A tyrosine on a loop, beside a helix rich in leucine and alanine, was the most distinctive residue of this site on an HNH domain-containing protein from Variovorax. The binder was a 66-residue miniprotein with three helices. Every structure and ranking here came from computation, and no affinity was measured.

Target sequence: MWANLRLRSLRRAACREQGGLCYYCLRLMHGDCTAEHLQARRDGGRDTRENIVATHRLCNSRRHQLFPVEAPEPMAYAILIMLAELAGIDLEDLAQTRPRRISTGPMPS

Starting binder: MEKSWRRDVIIELKKALKKILTSPEDPEITARLRELIRRVMTEEPDESMEDLEAVAAKLARRARRR

Structure prediction before any mutation:
Amino acid sequence: MWANLRLRSLRRAACREQGGLCYYCLRLMHGDCTAEHLQARRDGGRDTRENIVATHRLCNSRRHQLFPVEAPEPMAYAILIMLAELAGIDLEDLAQTRPRRISTGPMPS
Amino acid sequence: MEKSWRRDVIIELKKALKKILTSPEDPEITARLRELIRRVMTEEPDESMEDLEAVAAKLARRARRR
Repeated sequence: MWANLRLRSLRRAACREQGGLCYYCLRLMHGDCTAEHLQARRDGGRDTRENIVATHRLCNSRRHQLFPVEAPEPMAYAILIMLAELAGIDLEDLAQTRPRRISTGPMPS
Repeated sequence: MEKSWRRDVIIELKKALKKILTSPEDPEITARLRELIRRVMTEEPDESMEDLEAVAAKLARRARRR
């Protein structure tokens, strides 16, 4: 309960400090923002101003859609999508060319 | 890249890399980045992501010195 109020406050502060720009796409969020831990809680990340950024809800979902097994850390992912955008690369198209489980043969995991 | 990277670093990195990637006289760097991105998405994401980050950081440092 109280942790949710703290996270909401950190999200709002991050949104203000980011000038309303999404951490991932660097476009205005227009109130569509969610909190993202730079270091995940499972890895010891805490609810602090240094560890919380604001992202579009759909940009956060896109990260997991592009990497359904294990997504890169948020900063690494932000670099990836920024470079792909600048280089004119469609990441969803590339993700579709991934080997399917059947086509890659018997791999341990 | 360490966990001290912040959104302001990402914005500055984008500015620096935009200068480099919009320059037609440096197609080798663009080709290298395209290959790394392809590998991140299709083959070995962990290793290729680290290489991609290292290349981006190096290019951003060079762009700032210019």

The binder's first helix lay against the target's Y23, L26 and M82, its second ran from L83 toward L94, and its third covered A76 and L80. Each mutant was made from the template, meaning the best design so far, and compared with it.

## Mutant 1: S4N and L33V

The binder's S4, in the N-terminal loop, had no stable contact, while L33 in helix 2 only grazed the target's L83. The mutant ranked higher and became the template. N4 brushed the target's R49, I52 and V53, and V33 settled against L83. The compact valine may have fitted better, although either substitution could have been responsible.

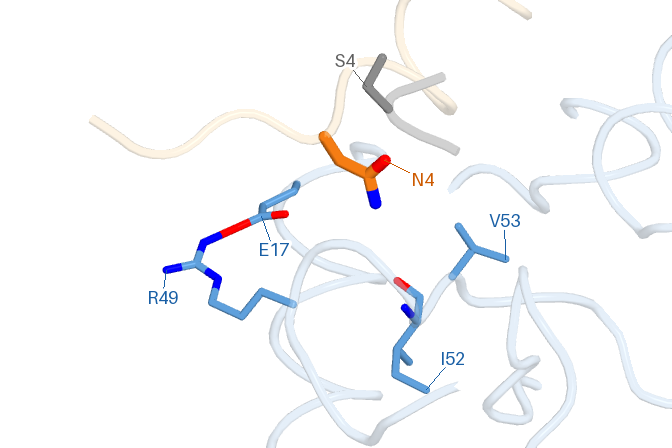
S4N near the target's E17, R49, I52 and V53, with the old side chain gray, the new one orange and target residues blue. Throughout, dashed lines are the polar contacts of just the one model drawn; the description keeps to bonds found in a majority of the models.

## Mutant 2: I10L and A56K

I10 in helix 1 rested on the target's Y23, L26 and A78, and A56 in helix 3 lightly touched its I79 and L83. Predicted binding was far weaker, with no reliable pose. A charged lysine beside those hydrophobic residues was a plausible cause, but this pair could not establish it.

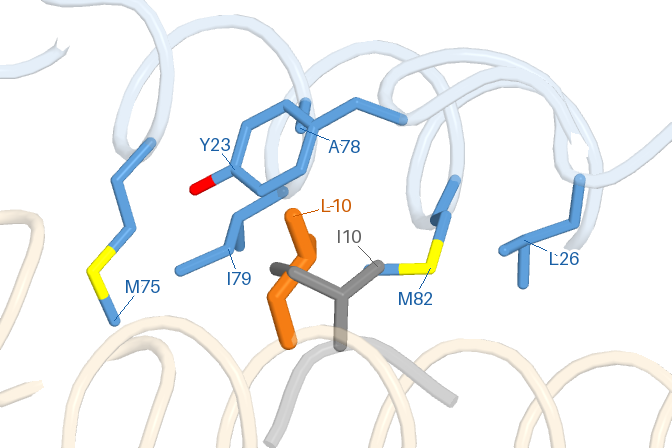
I10L among the target's Y23, L26, A78 and M82.

## Mutant 3: K18V

K18, in helix 1, lay against the target's L86. With this substitution alone the modelled interface deteriorated sharply, and the binder could not be placed with confidence. Lysine's long aliphatic stem can cover a leucine, whereas valine may have been too short, and is also less suited to a helix.

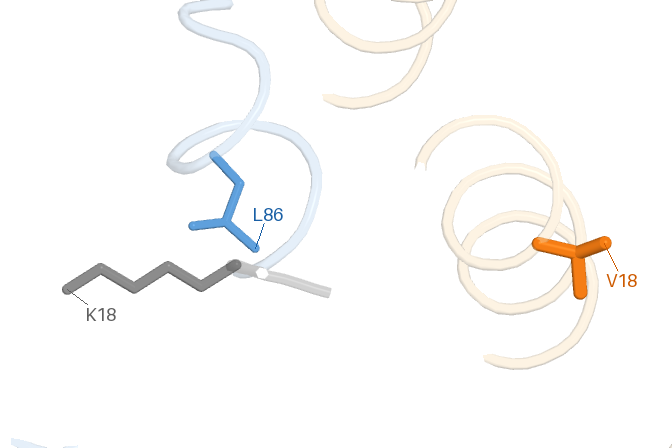
K18V beside the target's L86.

## Mutant 4: L13Y, R34E and E53D

L13 in helix 1 contacted the target's I79 and M82. R34 in helix 2 hydrogen-bonded to the backbone of target A87 and leaned on I89, while E53 in helix 3 touched target A76. The mutant ranked far lower and gave no dependable pose. Glutamate could not have donated arginine's hydrogen bond, but the bulky tyrosine or shorter aspartate might equally have hurt.

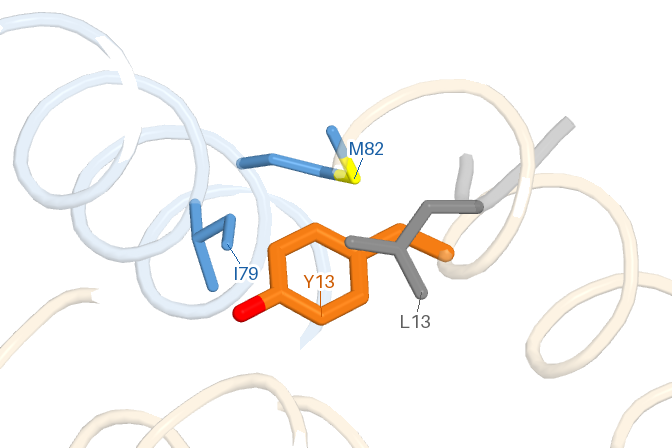
L13Y with the target's I79 and M82.

## Mutant 5: E2H, R7L and R34W

The loop residue E2 skimmed the target's E50, R7 in helix 1 met its Q18, and R34 held its A87 backbone and I89. Predicted binding weakened greatly, leaving the pose uncertain. A rigid tryptophan may have been unable to reproduce arginine's reach to the backbone, though its effect was not isolated.

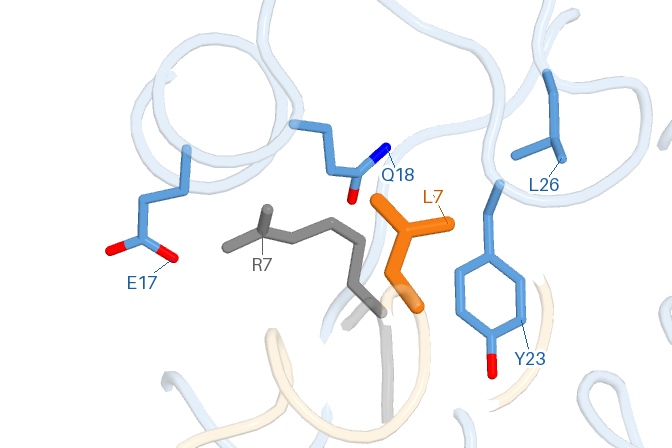
R7L near the target's E17, Q18, Y23 and L26.

## Mutant 6: R34I and M49I

R34 bridged the target's A87 and I89, and M49 in helix 3 covered its A76 and L80. The modelled interface deteriorated badly, and no trustworthy pose emerged. Both substitutions put a short, branched side chain in place of a long, flexible one. R34 had now been replaced in three unfavorable mutants, which suggested that it mattered, but it had always changed in company.

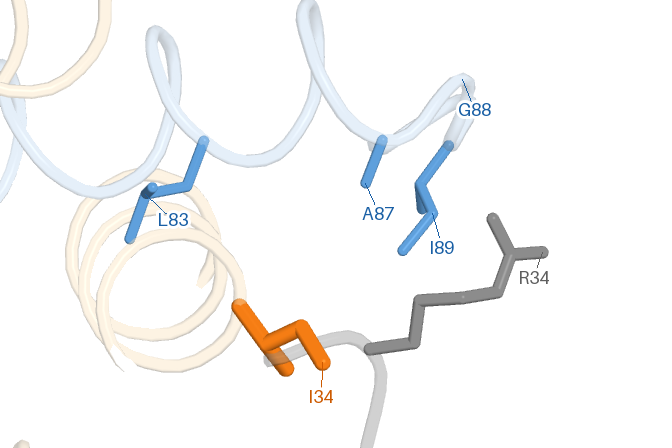
R34I beside the target's L83, A87, G88 and I89.

## Mutant 7: V40A and A56L

V40 in helix 2 sat against the target's F67 and L80, while A56 was at the edge of its I79 and L83. This pair ranked far below the template, without a credible pose. Alanine may have left a gap over L80, though a poor fit of leucine at position 56 could not be excluded.

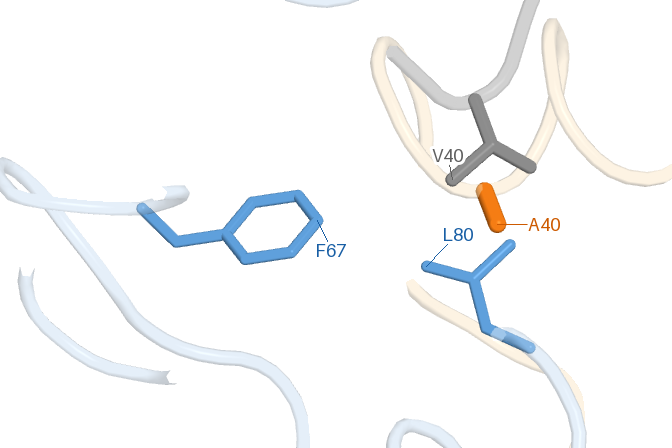
V40A facing the target's F67 and L80.

## Mutant 8: I10Y and T42E

I10 nestled among the target's Y23, L26 and A78, and T42 in helix 2 glanced off its L94, T97 and R98. Predicted binding was much weaker, and the binder's placement was unresolved. Tyrosine may have crowded a space suited to an aliphatic residue, or glutamate may have been unwelcome beside L94.

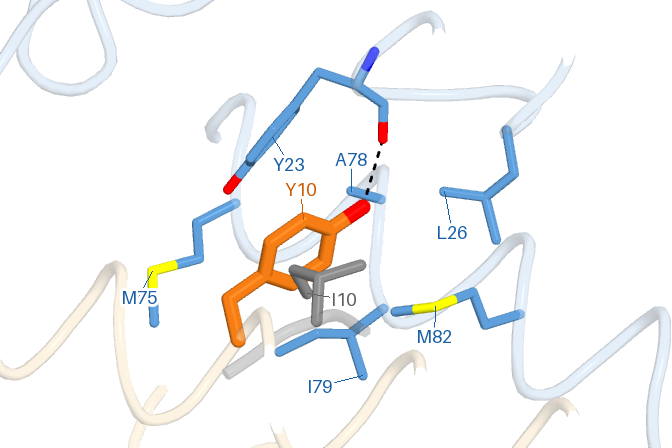
I10Y among the target's Y23, L26, A78 and M82.

## Mutant 9: I37F

I37, in helix 2, occupied a hydrophobic patch formed by the target's L80, L83, A84 and I89. The modelled interface deteriorated severely, with no convincing pose. Since phenylalanine is also hydrophobic, the likely problem was shape: a broad, flat ring where a branched side chain had fitted.

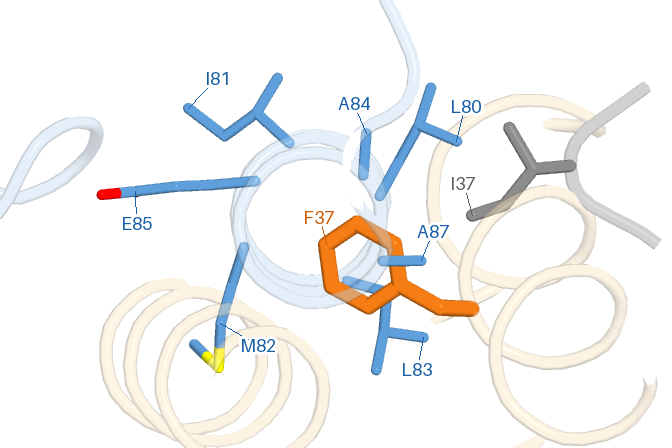
I37F against the target's L80, L83, A84 and A87.

## Mutant 10: L13M and T42V

L13 lay on the target's I79 and M82, and T42 made slight contact with its L94, T97 and R98. Predicted binding was stronger, and both substitutions entered the template. M13 kept the same partners, while V42 remained peripheral and also brushed target P99. Methionine's flexibility or the loss of threonine's hydroxyl may have helped, but the similar contacts offered little explanation.

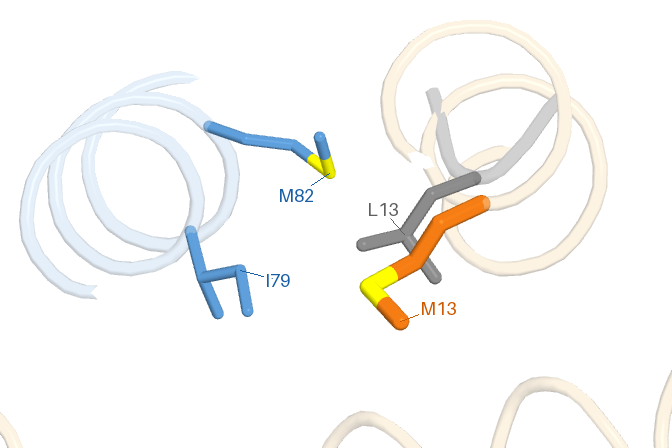
L13M with the target's I79 and M82.

## Mutant 11: I10L

In the current template, I10 touched the target's Y23, A78 and M82. The mutant ranked higher and was carried forward. L10 had the same neighbors, so the gain probably came from a subtler fit or leucine's greater preference for helices. This also pointed to A56K as the trouble in mutant 2, although the template had since changed.

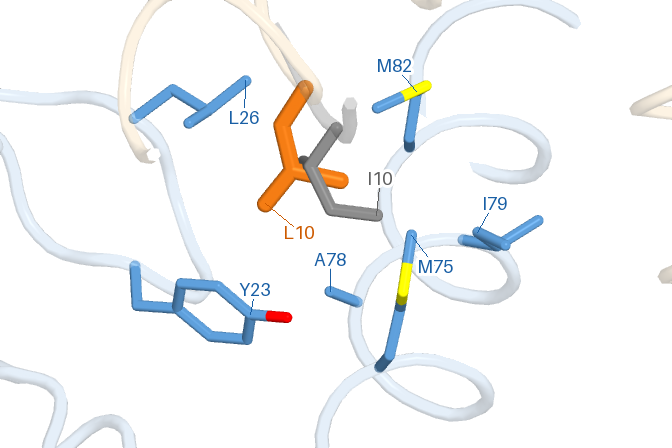
I10L with the target's Y23, A78 and M82.

## Mutant 12: R7V and E53L

R7 rested on the target's Q18, and E53 on its A76. The modelled interface improved, making this the new template. V7 retained Q18 and added target Y23, while L53 extended from A76 to target I79. Both substitutions traded a charge for a hydrophobic side chain beside nonpolar surface, which probably helped, though their contributions were not separated.

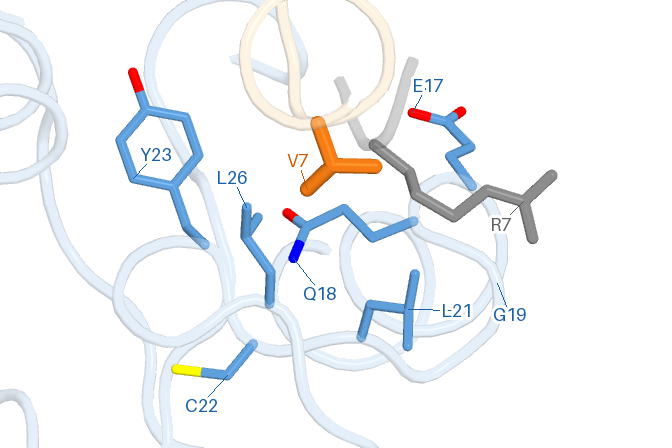
R7V near the target's Q18, Y23 and L26.

## Mutant 13: I37Y

I37 still filled the space between the target's L80, L83, A84 and I89. The mutant ranked much lower. The binder shifted, bringing Y37 to target M75 and the binder's R6 to target V53. R34 lost its hydrogen bond to target A87, and the binder's I11 and M41 left target L26 and L66, respectively. As with phenylalanine, the ring apparently did not fit the original patch.

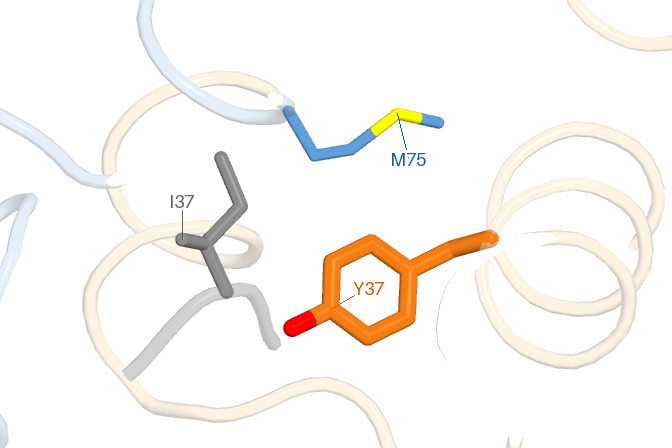
I37Y with the target's M75.

## Mutant 14: K3E and P45D

The loop residue K3 grazed the target's E17 and R49, while P45 in helix 3 had no persistent contact. Predicted binding was essentially unchanged, so the template stayed. Neither new residue engaged the target steadily, which probably explained the indifference. Elsewhere, the binder's E44 gained a salt bridge to target R98, and V42 lost contact with target L94.

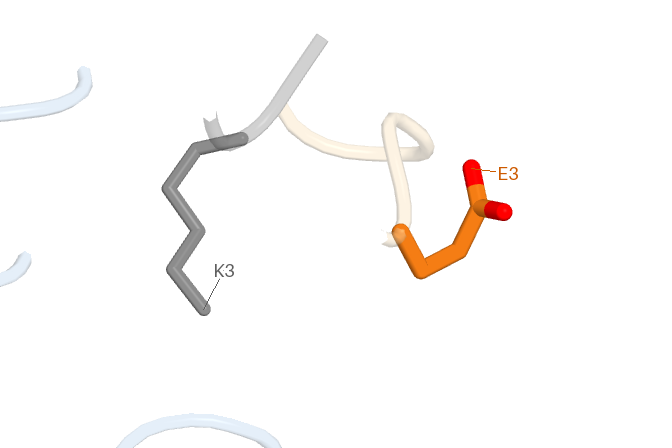
K3E, with no target residue close enough to be drawn.

## Mutant 15: E2I, R6K and I37A

In the N-terminal loop, E2 brushed the target's E17 and R49, and R6 its Y23, E50 and V53. I37 sat in the patch around target L80 and L83. The modelled interface deteriorated greatly. In a shifted pose, I2 had no stable partner, while K6 formed a salt bridge with target E17 and hydrogen bonds to the backbone of R49 and I52. A37 moved to target L94, and the binder's R34, V40 and M41 lost target A87, L80 and L66, respectively. Alanine probably underfilled the patch, though it was not tested alone, and the new polar contacts did not compensate.

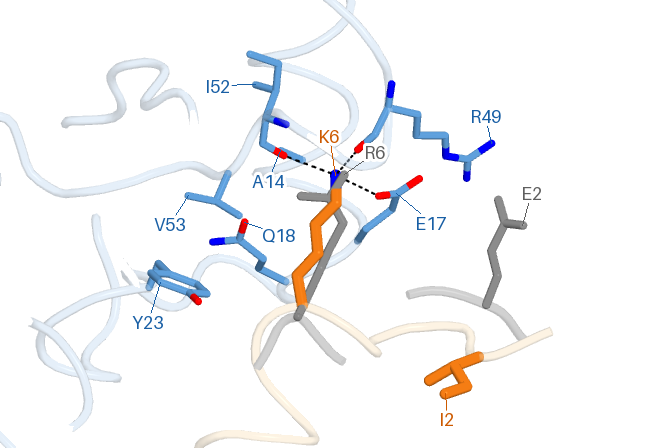
R6K and E2I near the target's E17, Q18, R49, I52 and V53.

## Mutant 16: E2A, V33I and A56Y

E2 lay loosely by the target's E17 and R49, V33 rested on its L83, and A56 skimmed its I79 and L83. The mutant ranked about level and was not adopted. A2 made no lasting contact, I33 kept L83, and Y56 leaned on I79. However, the binder's M13 lost target I79 and M82, and L10 lost target A78, so gains and losses may have cancelled. Bulk alone at position 56 seemed unlikely to explain mutants 2 and 7.

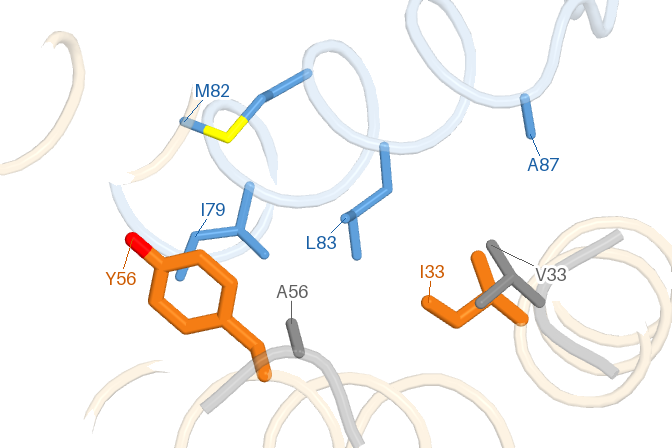
A56Y and V33I beside the target's I79, M82, L83 and A87.

## Mutant 17: M41V

M41 in helix 2 reached the target's L66, F67, L91, L94 and A95, with a backbone hydrogen bond to R98. Predicted binding hardly changed, and the template kept methionine. V41 preserved L94, A95 and the hydrogen bond but gave up the rest, suggesting that methionine's extra reach contributed little.

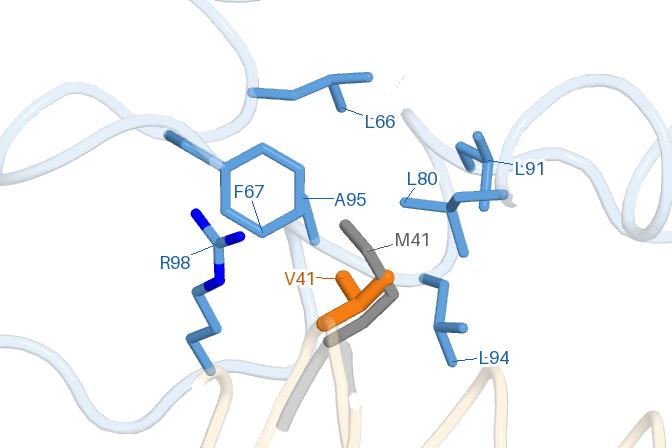
M41V among the target's L66, F67, L91, L94, A95 and R98.

## Mutant 18: E2K, W5Y and I29T

E2 only grazed the target's E17 and R49, while W5 in the same loop and I29 in helix 2 had no stable contacts in this template. The mutant ranked higher and was adopted. Y5 lay against target M75 and I79 and made a backbone hydrogen bond to Y23, whereas K2 and T29 had no steady partners. The binder's N4, K14 and A56 gained target L38, L26 and L83, respectively, while L10 lost target A78. Y5 may have anchored the loop, but the three substitutions shared the credit.

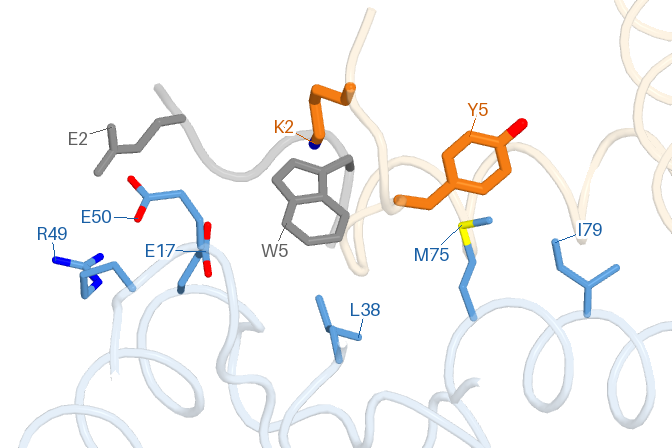
W5Y and E2K with the target's E17, L38, R49, E50, M75 and I79.

## What the predictions favored

Mutant 18 was the best design overall, ranking far above the start with a confidently modelled interface. It carried E2K, S4N, W5Y, R7V, I10L, L13M, I29T, L33V, T42V and E53L.

Final binder: MKKNYRVDVLIEMKKALKKILTSPEDPETTARVRELIRRVMVEEPDESMEDLLAVAAKLARRARRR

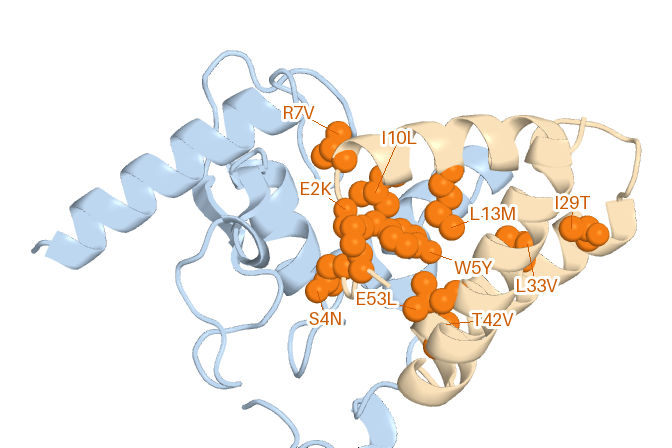
The final complex, with the target pale blue, the binder pale orange and the side chains that differ from the start as orange spheres.

The predictions favored close aliphatic packing along the target's helix from A76 to L86 and around its Y23. Single substitutions gave the clearest guidance: isoleucine at binder position 37 over target L80, L83, A84 and I89, leucine at 10 beside target Y23 and M82, and the long lysine at 18 across target L86. Position 41 accepted either methionine or valine.

Less directly, they favored hydrophobic side chains at binder positions 7, 13, 33, 40, 49 and 53, tyrosine at 5, and arginine at 34 to reach the target's A87 backbone. Salt bridges from the binder's R6 and K14 to the target's E17 and E85 bordered the final interface, although their value was not tested separately.

The clearest things to avoid were aromatic rings at binder position 37 and valine at 18. Alanine at 37 or 40, tyrosine at 10 or 13, lysine at 56 and replacement of R34 were also suspect, though each was seen only alongside other substitutions.